Interviewer: The target is a nitroreductase from the Terrabacteria group: MSNLHERNDVDVTNRDTYDLENKAAFKKQMDMLNPPVIQEFRASDGKIGGQFTGHDILLLHTIGAKSQQPRINPVGYVPYGDAILIIASKGGAPTNPDWYYNILAHPEVELEVGTERFKAHARITEGEERDRLFAIFTNKEPGMGEYQTHTTRLLPVIVLTRI

The starting nanobody, numbered sequentially along its chain, is: EVQLLESGGGEVQPGGSLRLSCAASGFTFSDTDMHWYRQAPGKQREWVSTILLSGSTDYAESVKGRFTISRDNAKNTLYLQMSSLRAEDTAVYYCARVSYLIPLRPVWGQGTLVTVKP

This is the structural model for those sequences.
Amino acid sequence: MSNLHERNDVDVTNRDTYDLENKAAFKKQMDMLNPPVIQEFRASDGKIGGQFTGHDILLLHTIGAKSQQPRINPVGYVPYGDAILIIASKGGAPTNPDWYYNILAHPEVELEVGTERFKAHARITEGEERDRLFAIFTNKEPGMGEYQTHTTRLLPVIVLTRI
Amino acid sequence: EVQLLESGGGEVQPGGSLRLSCAASGFTFSDTDMHWYRQAPGKQREWVSTILLSGSTDYAESVKGRFTISRDNAKNTLYLQMSSLRAEDTAVYYCARVSYLIPLRPVWGQGTLVTVKP
């Protein structure tokens, strides 16, 4: 006999999958979610409350790969020495977020971190370096490890270095 | 311990209505954006609706105008009022605490089945 508190045979990865491949639905979600976060970020010197309390968030400024228009995305990060780590997770979706492709096309980006705004170079990592940095990120942000379990896509780990 | 428990599913005729509830515990519900997702047999789970901690709401196009998400922060309860139900709305419905912006550990309920009879 099982109940919700004692069930240990539930495959959480199957239940944690959500459909991010519906491009129109994902866009509606992001258009709803991002602007209030950006607004609070700027009003609060980079500190965002509520469910984001205790998480480090930056604003990533990219140039749209197709549109050539400026784009701003709030993104969780982990400090790494003088550099910053971000992961193109899209919540564990099978495809990369649009800003990942923007970085590929235009790797010089701008960041807002706390009260500072500065230019940075984005470097996508591969192989053993990627895996080591992913482990560093997930040590601080364990939920990222769970996202990796939702997809066969190897979540890209990006090093941002101030220039 | 973070938990989400859905209820209110059942069988309904086309054009009918149901109200789903989701009882939340183990976290500060009023500080959290909340979502409804659904998963039809043989399909991936899909987004249905979101309500922000501010109270702002939005919906997938397939349900807009027919479904209403709401919350009662005093009761730590999320709701989905469904009306004008169609066969394609048949699915297991999940409430969720998830984020795309930071790697917040996702929490899902066990789901509640909604069956719209042809």
């Amino acid at each position: 006999m099982s109940n919700l508190h004692e069930r240990n045979d539930v495959d959480v990865t199957n239940r944690d999958t959500y459909d991010l491949e519906n491009k129109a639905a994902f866009k509606k979600q992001m258009d709803m979610l991002n602007p209030p976060v950006i607004q609070e970020f700027r009003a609060s010197d980079g500190k965002i409350g509520g469910q984001f309390t205790g998480h480090d968030i930056l604003l990533l400024h990219t140039i749209g790969a197709k549109s050539q228009q400026p784009r701003i995305n709030p993104v969780g990060y982990v400090p790494y020495g003088d550099a910053i780590l971000i992961i193109a997770s899209k919540g564990g979706a099978p495809t990369n977020p649009d800003w990942y492709y923007n970085i590929l096309a235009h790797p010089e980006v701008e960041l807002e971190v706390g009260t500072e705004r500065f230019k940075a170079h984005a470097r996508i990592t591969e192989g053993e370096e990627r895996d080591r940095l992913f482990a560093i990120f997930t040590n601080k942000e364990p939920g990222m490890g769970e996202y990796q379990t939702h997809t066969t896509r190897l979540l890209p780990v990006i090093v941002l270095t101030r220039i | 311990e973070v938990q989400l428990l859905e209820s209110g599913g059942g069988e309904v005729q086309p054009g009918g209505s149901l109200r789903l509830s989701c009882a939340a515990s183990g976290f500060t519900f009023s500080d959290t954006d909340m979502h409804w997702y659904r998963q039809a047999p043989g399909k991936q789970r899909e987004w249905v609706s979101t309500i922000l901690l501010s109270g702002s709401t939005d919906y997938a196009e397939s349900v807009k105008g027919r479904f209403t998400i709401s919350r009662d922060n005093a009761k730590n309860t999320l709701y989905l009022q469904m009306s004008s139900l169609r066969a394609e709305d048949t699915a297991v419905y999940y409430c969720a605490r998830v984020s795309y912006l930071i790697p917040l550990r996702p929490v899902w309920g066990q789901g509640t089945l909604v069956t719209v009879k042809p």

All structures and binding changes here are computed, not measured.

Can I order L52Y+Y100V without worrying about losing binding?

Designer: No, predicted binding drops sharply. The binder's Tyr100, in CDR3, lies against target Tyr18, Leu20, Phe26, Met30 and Leu33 and hydrogen-bonds to Gln29. Its Leu52, in CDR2, meets target Met32 and Leu33. The variant has no reliable pose, but valine probably cannot fill the tyrosine's space.

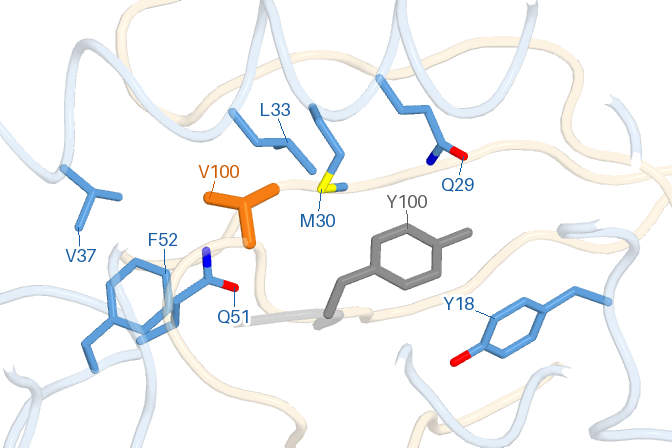
Y100V laid onto the earlier pose, with the old side chain gray, the new orange, and target residues including Tyr18, Gln29 and Met30 blue. Each close-up shows one of several predicted models, with close polar atoms joined by dashes; a bond that most other predictions lack is treated as absent in the text.

Interviewer: What's the effect of H35A+S56I?

Designer: Negative, the prediction says. Binder His35 in CDR1 and Ser56 in CDR2 only graze target Gln29 and Met32, respectively. The variant cannot be placed confidently, and such light contacts don't explain the loss.

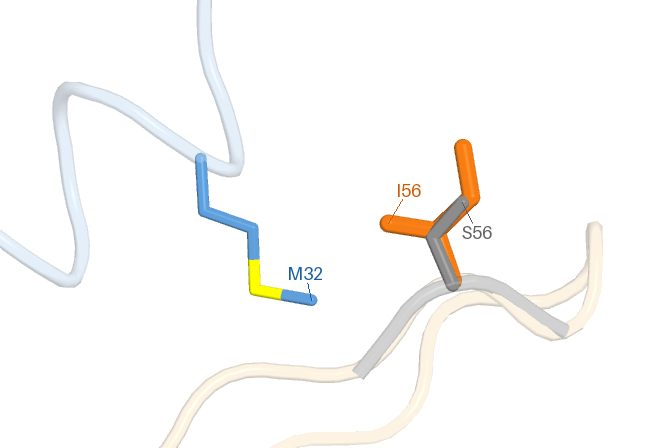
S56I laid onto the earlier pose, beside target Met32.

Interviewer: Does D33T+P103L weaken or strengthen the association?

Designer: It is predicted to weaken it greatly. Binder Asp33 hydrogen-bonds to target Gln51, while Pro103 in CDR3 nestles against target Glu141, Gly143, Met144 and Tyr147. The new pose is uncertain; losing either aspartate's bonding or proline's rigidity could be responsible.

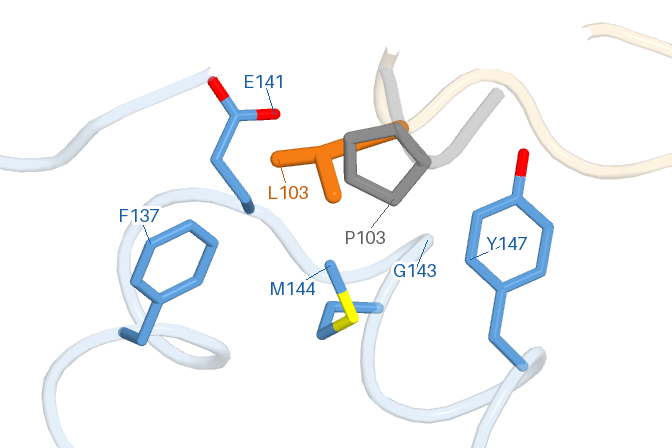
P103L with target Glu141, Met144 and Tyr147.

Interviewer: Is D33S+Y100W safe to order?

Designer: No, expect much weaker binding. Serine may fall short of target Gln51, and tryptophan is bulkier than tyrosine and lacks its hydroxyl. Without a dependable pose, both explanations are guesses.

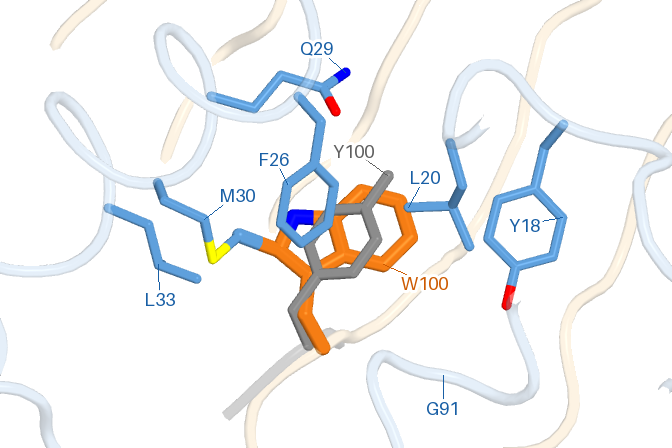
Y100W with target Tyr18, Phe26 and Gln29.

Interviewer: What does D58T+I102P do?

Designer: Negative, as modelled. Binder Asp58 forms a salt bridge with target Lys28. Binder Ile102 rests against target Phe52, His55 and Ile57, its backbone hydrogen-bonding to Tyr147. The variant's placement is unresolved, but threonine removes the charge and proline may distort CDR3.

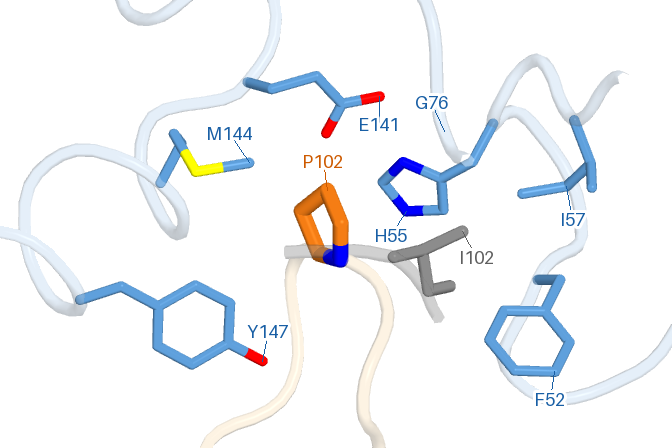
I102P with target Phe52, His55 and Ile57.

Interviewer: Does T32Y+L53S weaken or strengthen binding?

Designer: It strengthens predicted binding, making this the best design so far. In CDR1, Tyr32 leans on target Gln51, which threonine only brushed. In CDR2, Ser53 gives up leucine's faint touch on target Gly50. Binder Asp33 loses its backbone bond to Gln51. The ring's broader surface may explain the gain, though neither mutation appears alone.

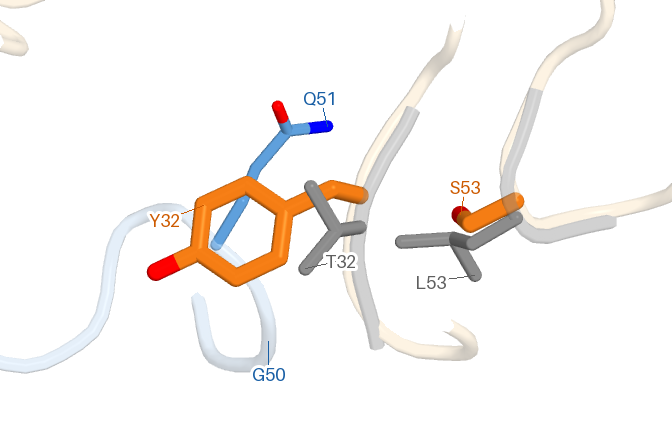
T32Y+L53S with target Gly50 and Gln51.

Interviewer: Can I add T50H+L101I to that without losing binding?

Designer: No, computed binding falls steeply. Binder Ile101 keeps leucine's contacts with target Val37, Phe52 and Gly76, adding Ile57 and Pro74. In CDR2, position 50 moves from target Met32 to Leu33, and binder Leu52 also loses Met32. Histidine may be crowding its neighbours.

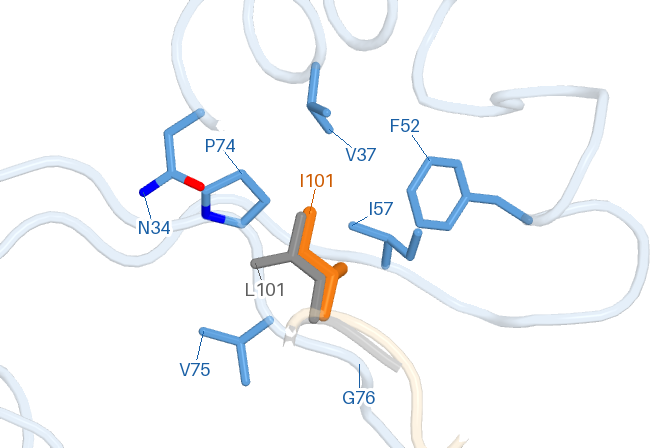
L101I with target Val37, Ile57 and Pro74.

Interviewer: What's the effect of D31G+Y100W?

Designer: Strongly negative, by prediction. Beforehand, binder Asp31 touches target Gly50, and binder Tyr100 touches target Tyr18, Phe26 and Met30. No trustworthy pose emerges afterwards. Tryptophan has now fared badly with two different partners, suggesting it fits poorly.

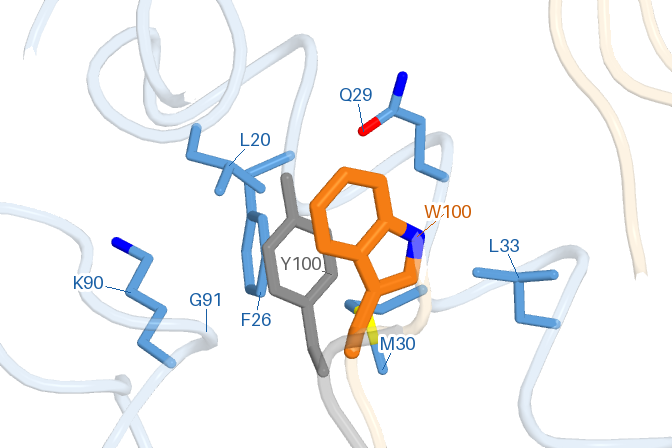
Y100W with target Phe26, Met30 and Lys90.

Interviewer: Does L52F+R105Q loosen or tighten the association?

Designer: It loosens it greatly in the model. Binder Arg105 pairs with the opposite charge of target Glu146, which neutral glutamine merely skims. Binder Phe52 keeps target Met32 and adds Gln29, but the salt bridge from binder Glu61 to target Lys28 disappears. The lost charge pairs may outweigh the added packing.

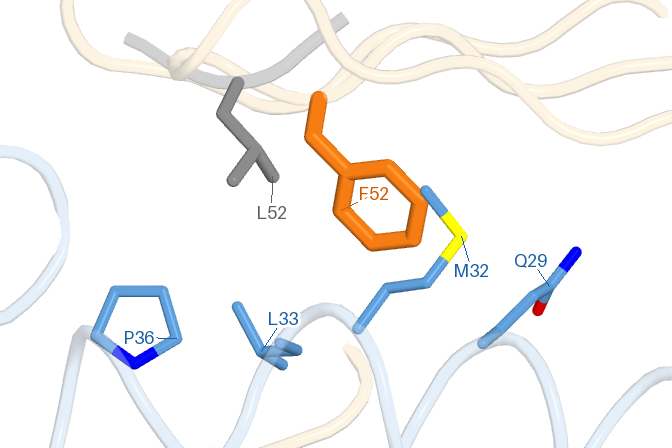
L52F with target Gln29, Met32 and Leu33.

Interviewer: Can I order L101I+I102T without worry?

Designer: Yes, binding is expected to improve, and both mutations carry forward. Binder Ile101 again reaches target Ile57 and Pro74, though without the backbone bond to Gly76. Binder Thr102 loses isoleucine's packing and its backbone bond to target Tyr147. The contacts don't fully explain the gain, but isoleucine's branching may suit the hydrophobic patch around 101, which would implicate T50H in the earlier loss.

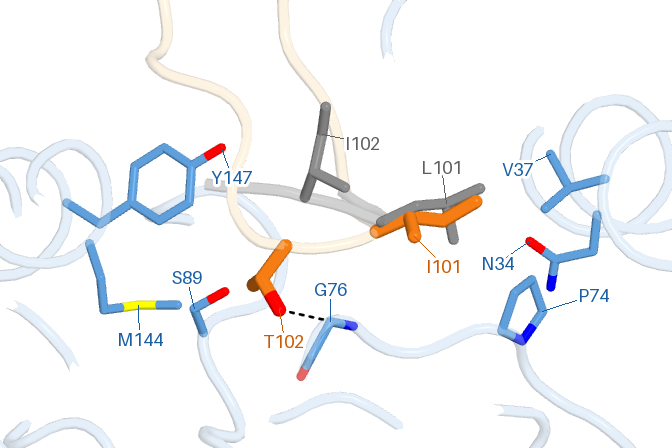
L101I+I102T with target Val37, Pro74 and Tyr147.

Interviewer: Your verdict on H35I+L104A?

Designer: Negative, with a large predicted loss. Binder Ile35 remains peripheral, and Ala104 keeps the backbone bond to target Tyr147. However, the pose shifts: binder Asp33 and Ser99 lose hydrogen bonds to target Gln51 and Tyr147, respectively, and binder Tyr100 leaves target Met30. The original side chains may help position the loops.

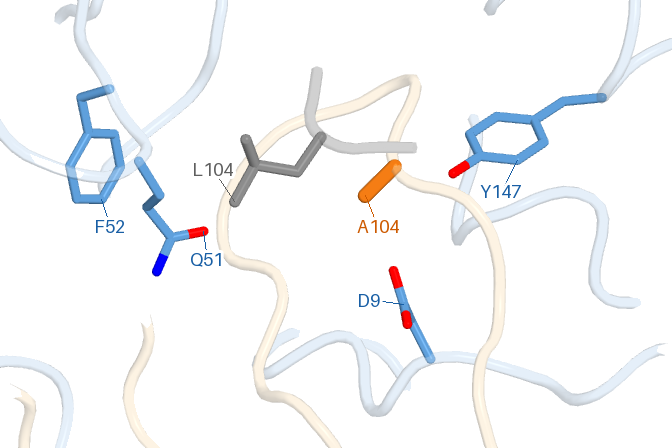
L104A with target Gln51, Phe52 and Tyr147.

Interviewer: Does D58Y+T102I weaken or strengthen the association?

Designer: It strengthens the modelled association, and this step gives the best design so far. Restored Ile102 regains target Phe52, His55, Ile57 and the bond to Tyr147. In CDR2, Tyr58 gives up the salt bridge to target Lys28 and covers Leu33 as well as Met32, while the pose shifts. Both mutations plausibly bury more hydrophobic surface.

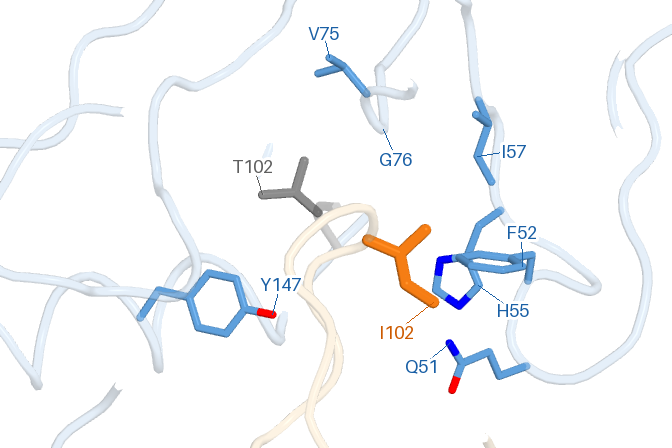
T102I with target Phe52, His55 and Ile57.

Interviewer: Could I order D31F+Y100G and keep binding?

Designer: No, a large drop is predicted. Binder Phe31 keeps the backbone bond to target Gln51 and adds contact with Gly50. Binder Tyr100 was lying against target Phe26, Met30, Lys90 and Gly91, whereas glycine scarcely reaches Met30. That emptied space is the likelier cause.

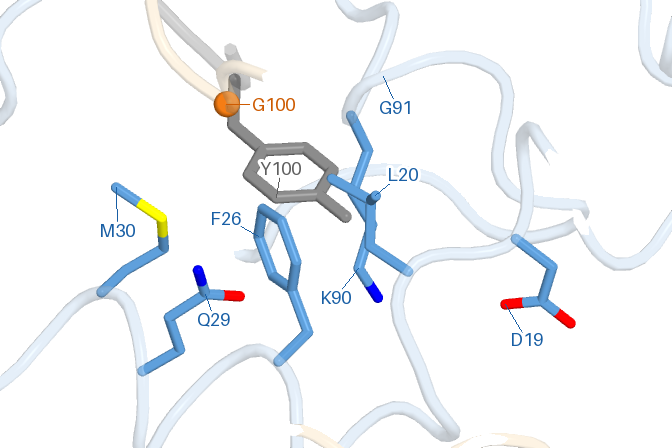
Y100G with target Phe26, Met30, Lys90 and Gly91.

Interviewer: What's the effect of V98F+I102G?

Designer: Very negative, as computed. Binder Val98 has no steady target contact, and phenylalanine only brushes target Tyr147. Binder Gly102 loses target Phe52, His55 and Ile57, the pose moves, and binder Ile101 also loses Ile57. Since threonine was tolerated at 102, glycine's flexibility may matter beyond the lost packing, or Phe98 may disturb the loop.

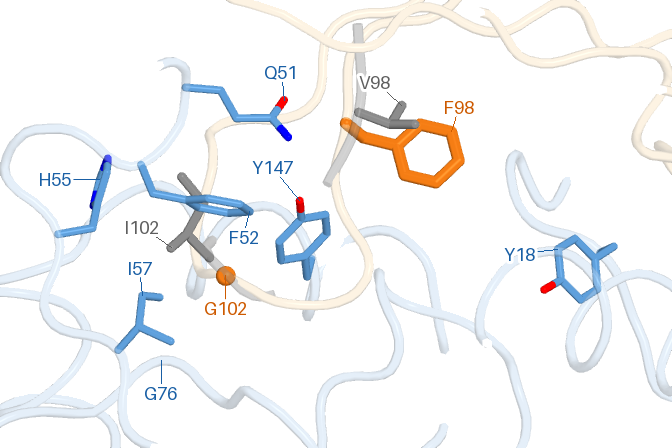
V98F+I102G with target Phe52, Ile57 and Tyr147.

Interviewer: Does Y100K+I102V weaken or strengthen binding?

Designer: It weakens predicted binding. Binder Val102 preserves isoleucine's contacts. Binder Lys100 keeps target Phe26 and forms a salt bridge with Asp19, but loses Met30, Lys90 and Gly91. The charge pair seems not to make up for the ring.

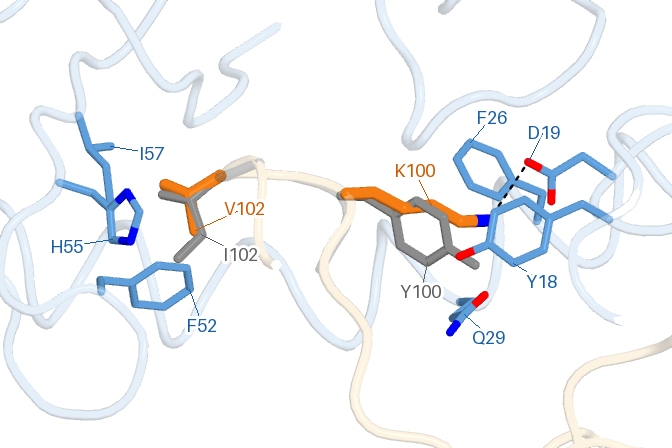
Y100K+I102V with target Asp19, Phe26 and Phe52.

Interviewer: Which design ranks highest overall?

Designer: The one carrying T32Y+L53S+D58Y+L101I, with a confidently modelled interface and far better predicted binding than the start: EVQLLESGGGEVQPGGSLRLSCAASGFTFSDYDMHWYRQAPGKQREWVSTILSSGSTYYAESVKGRFTISRDNAKNTLYLQMSSLRAEDTAVYYCARVSYIIPLRPVWGQGTLVTVKP

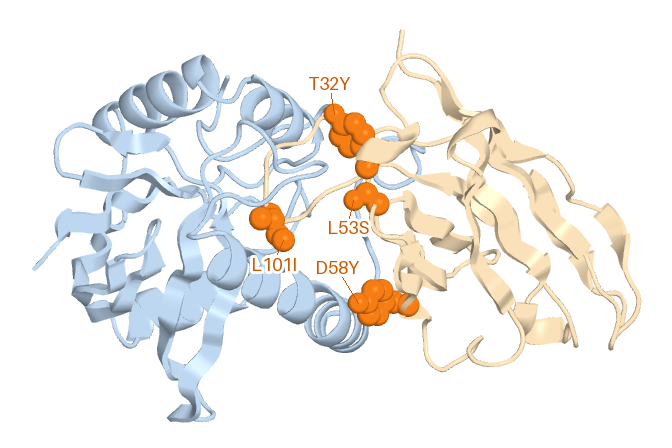
The final complex, with the target pale blue, the binder pale orange and side chains that differ from the start as orange spheres.

Interviewer: What does this target want from a binder?

Designer: The predictions favor a largely hydrophobic CDR3: Tyr100 against target Phe26 and Met30, Ile101 against target Val37, Phe52, Ile57 and Pro74, and Pro103 against target Met144 and Tyr147. Binder position 102 seems to suit a branched side chain, with isoleucine in the best design. Backbone hydrogen bonds to target Gly76 and Tyr147 anchor the loop.

Around it, they favor binder Tyr32 and Asp33 at target Gln51, binder Tyr58 over target Met32 and Leu33, and binder Arg105 beside target Glu146. They disfavor variants that replace Tyr100 or His35, put glycine or proline at 102, or enlarge binder positions 50 or 52. Because the mutations come in pairs, each single-position preference remains an inference.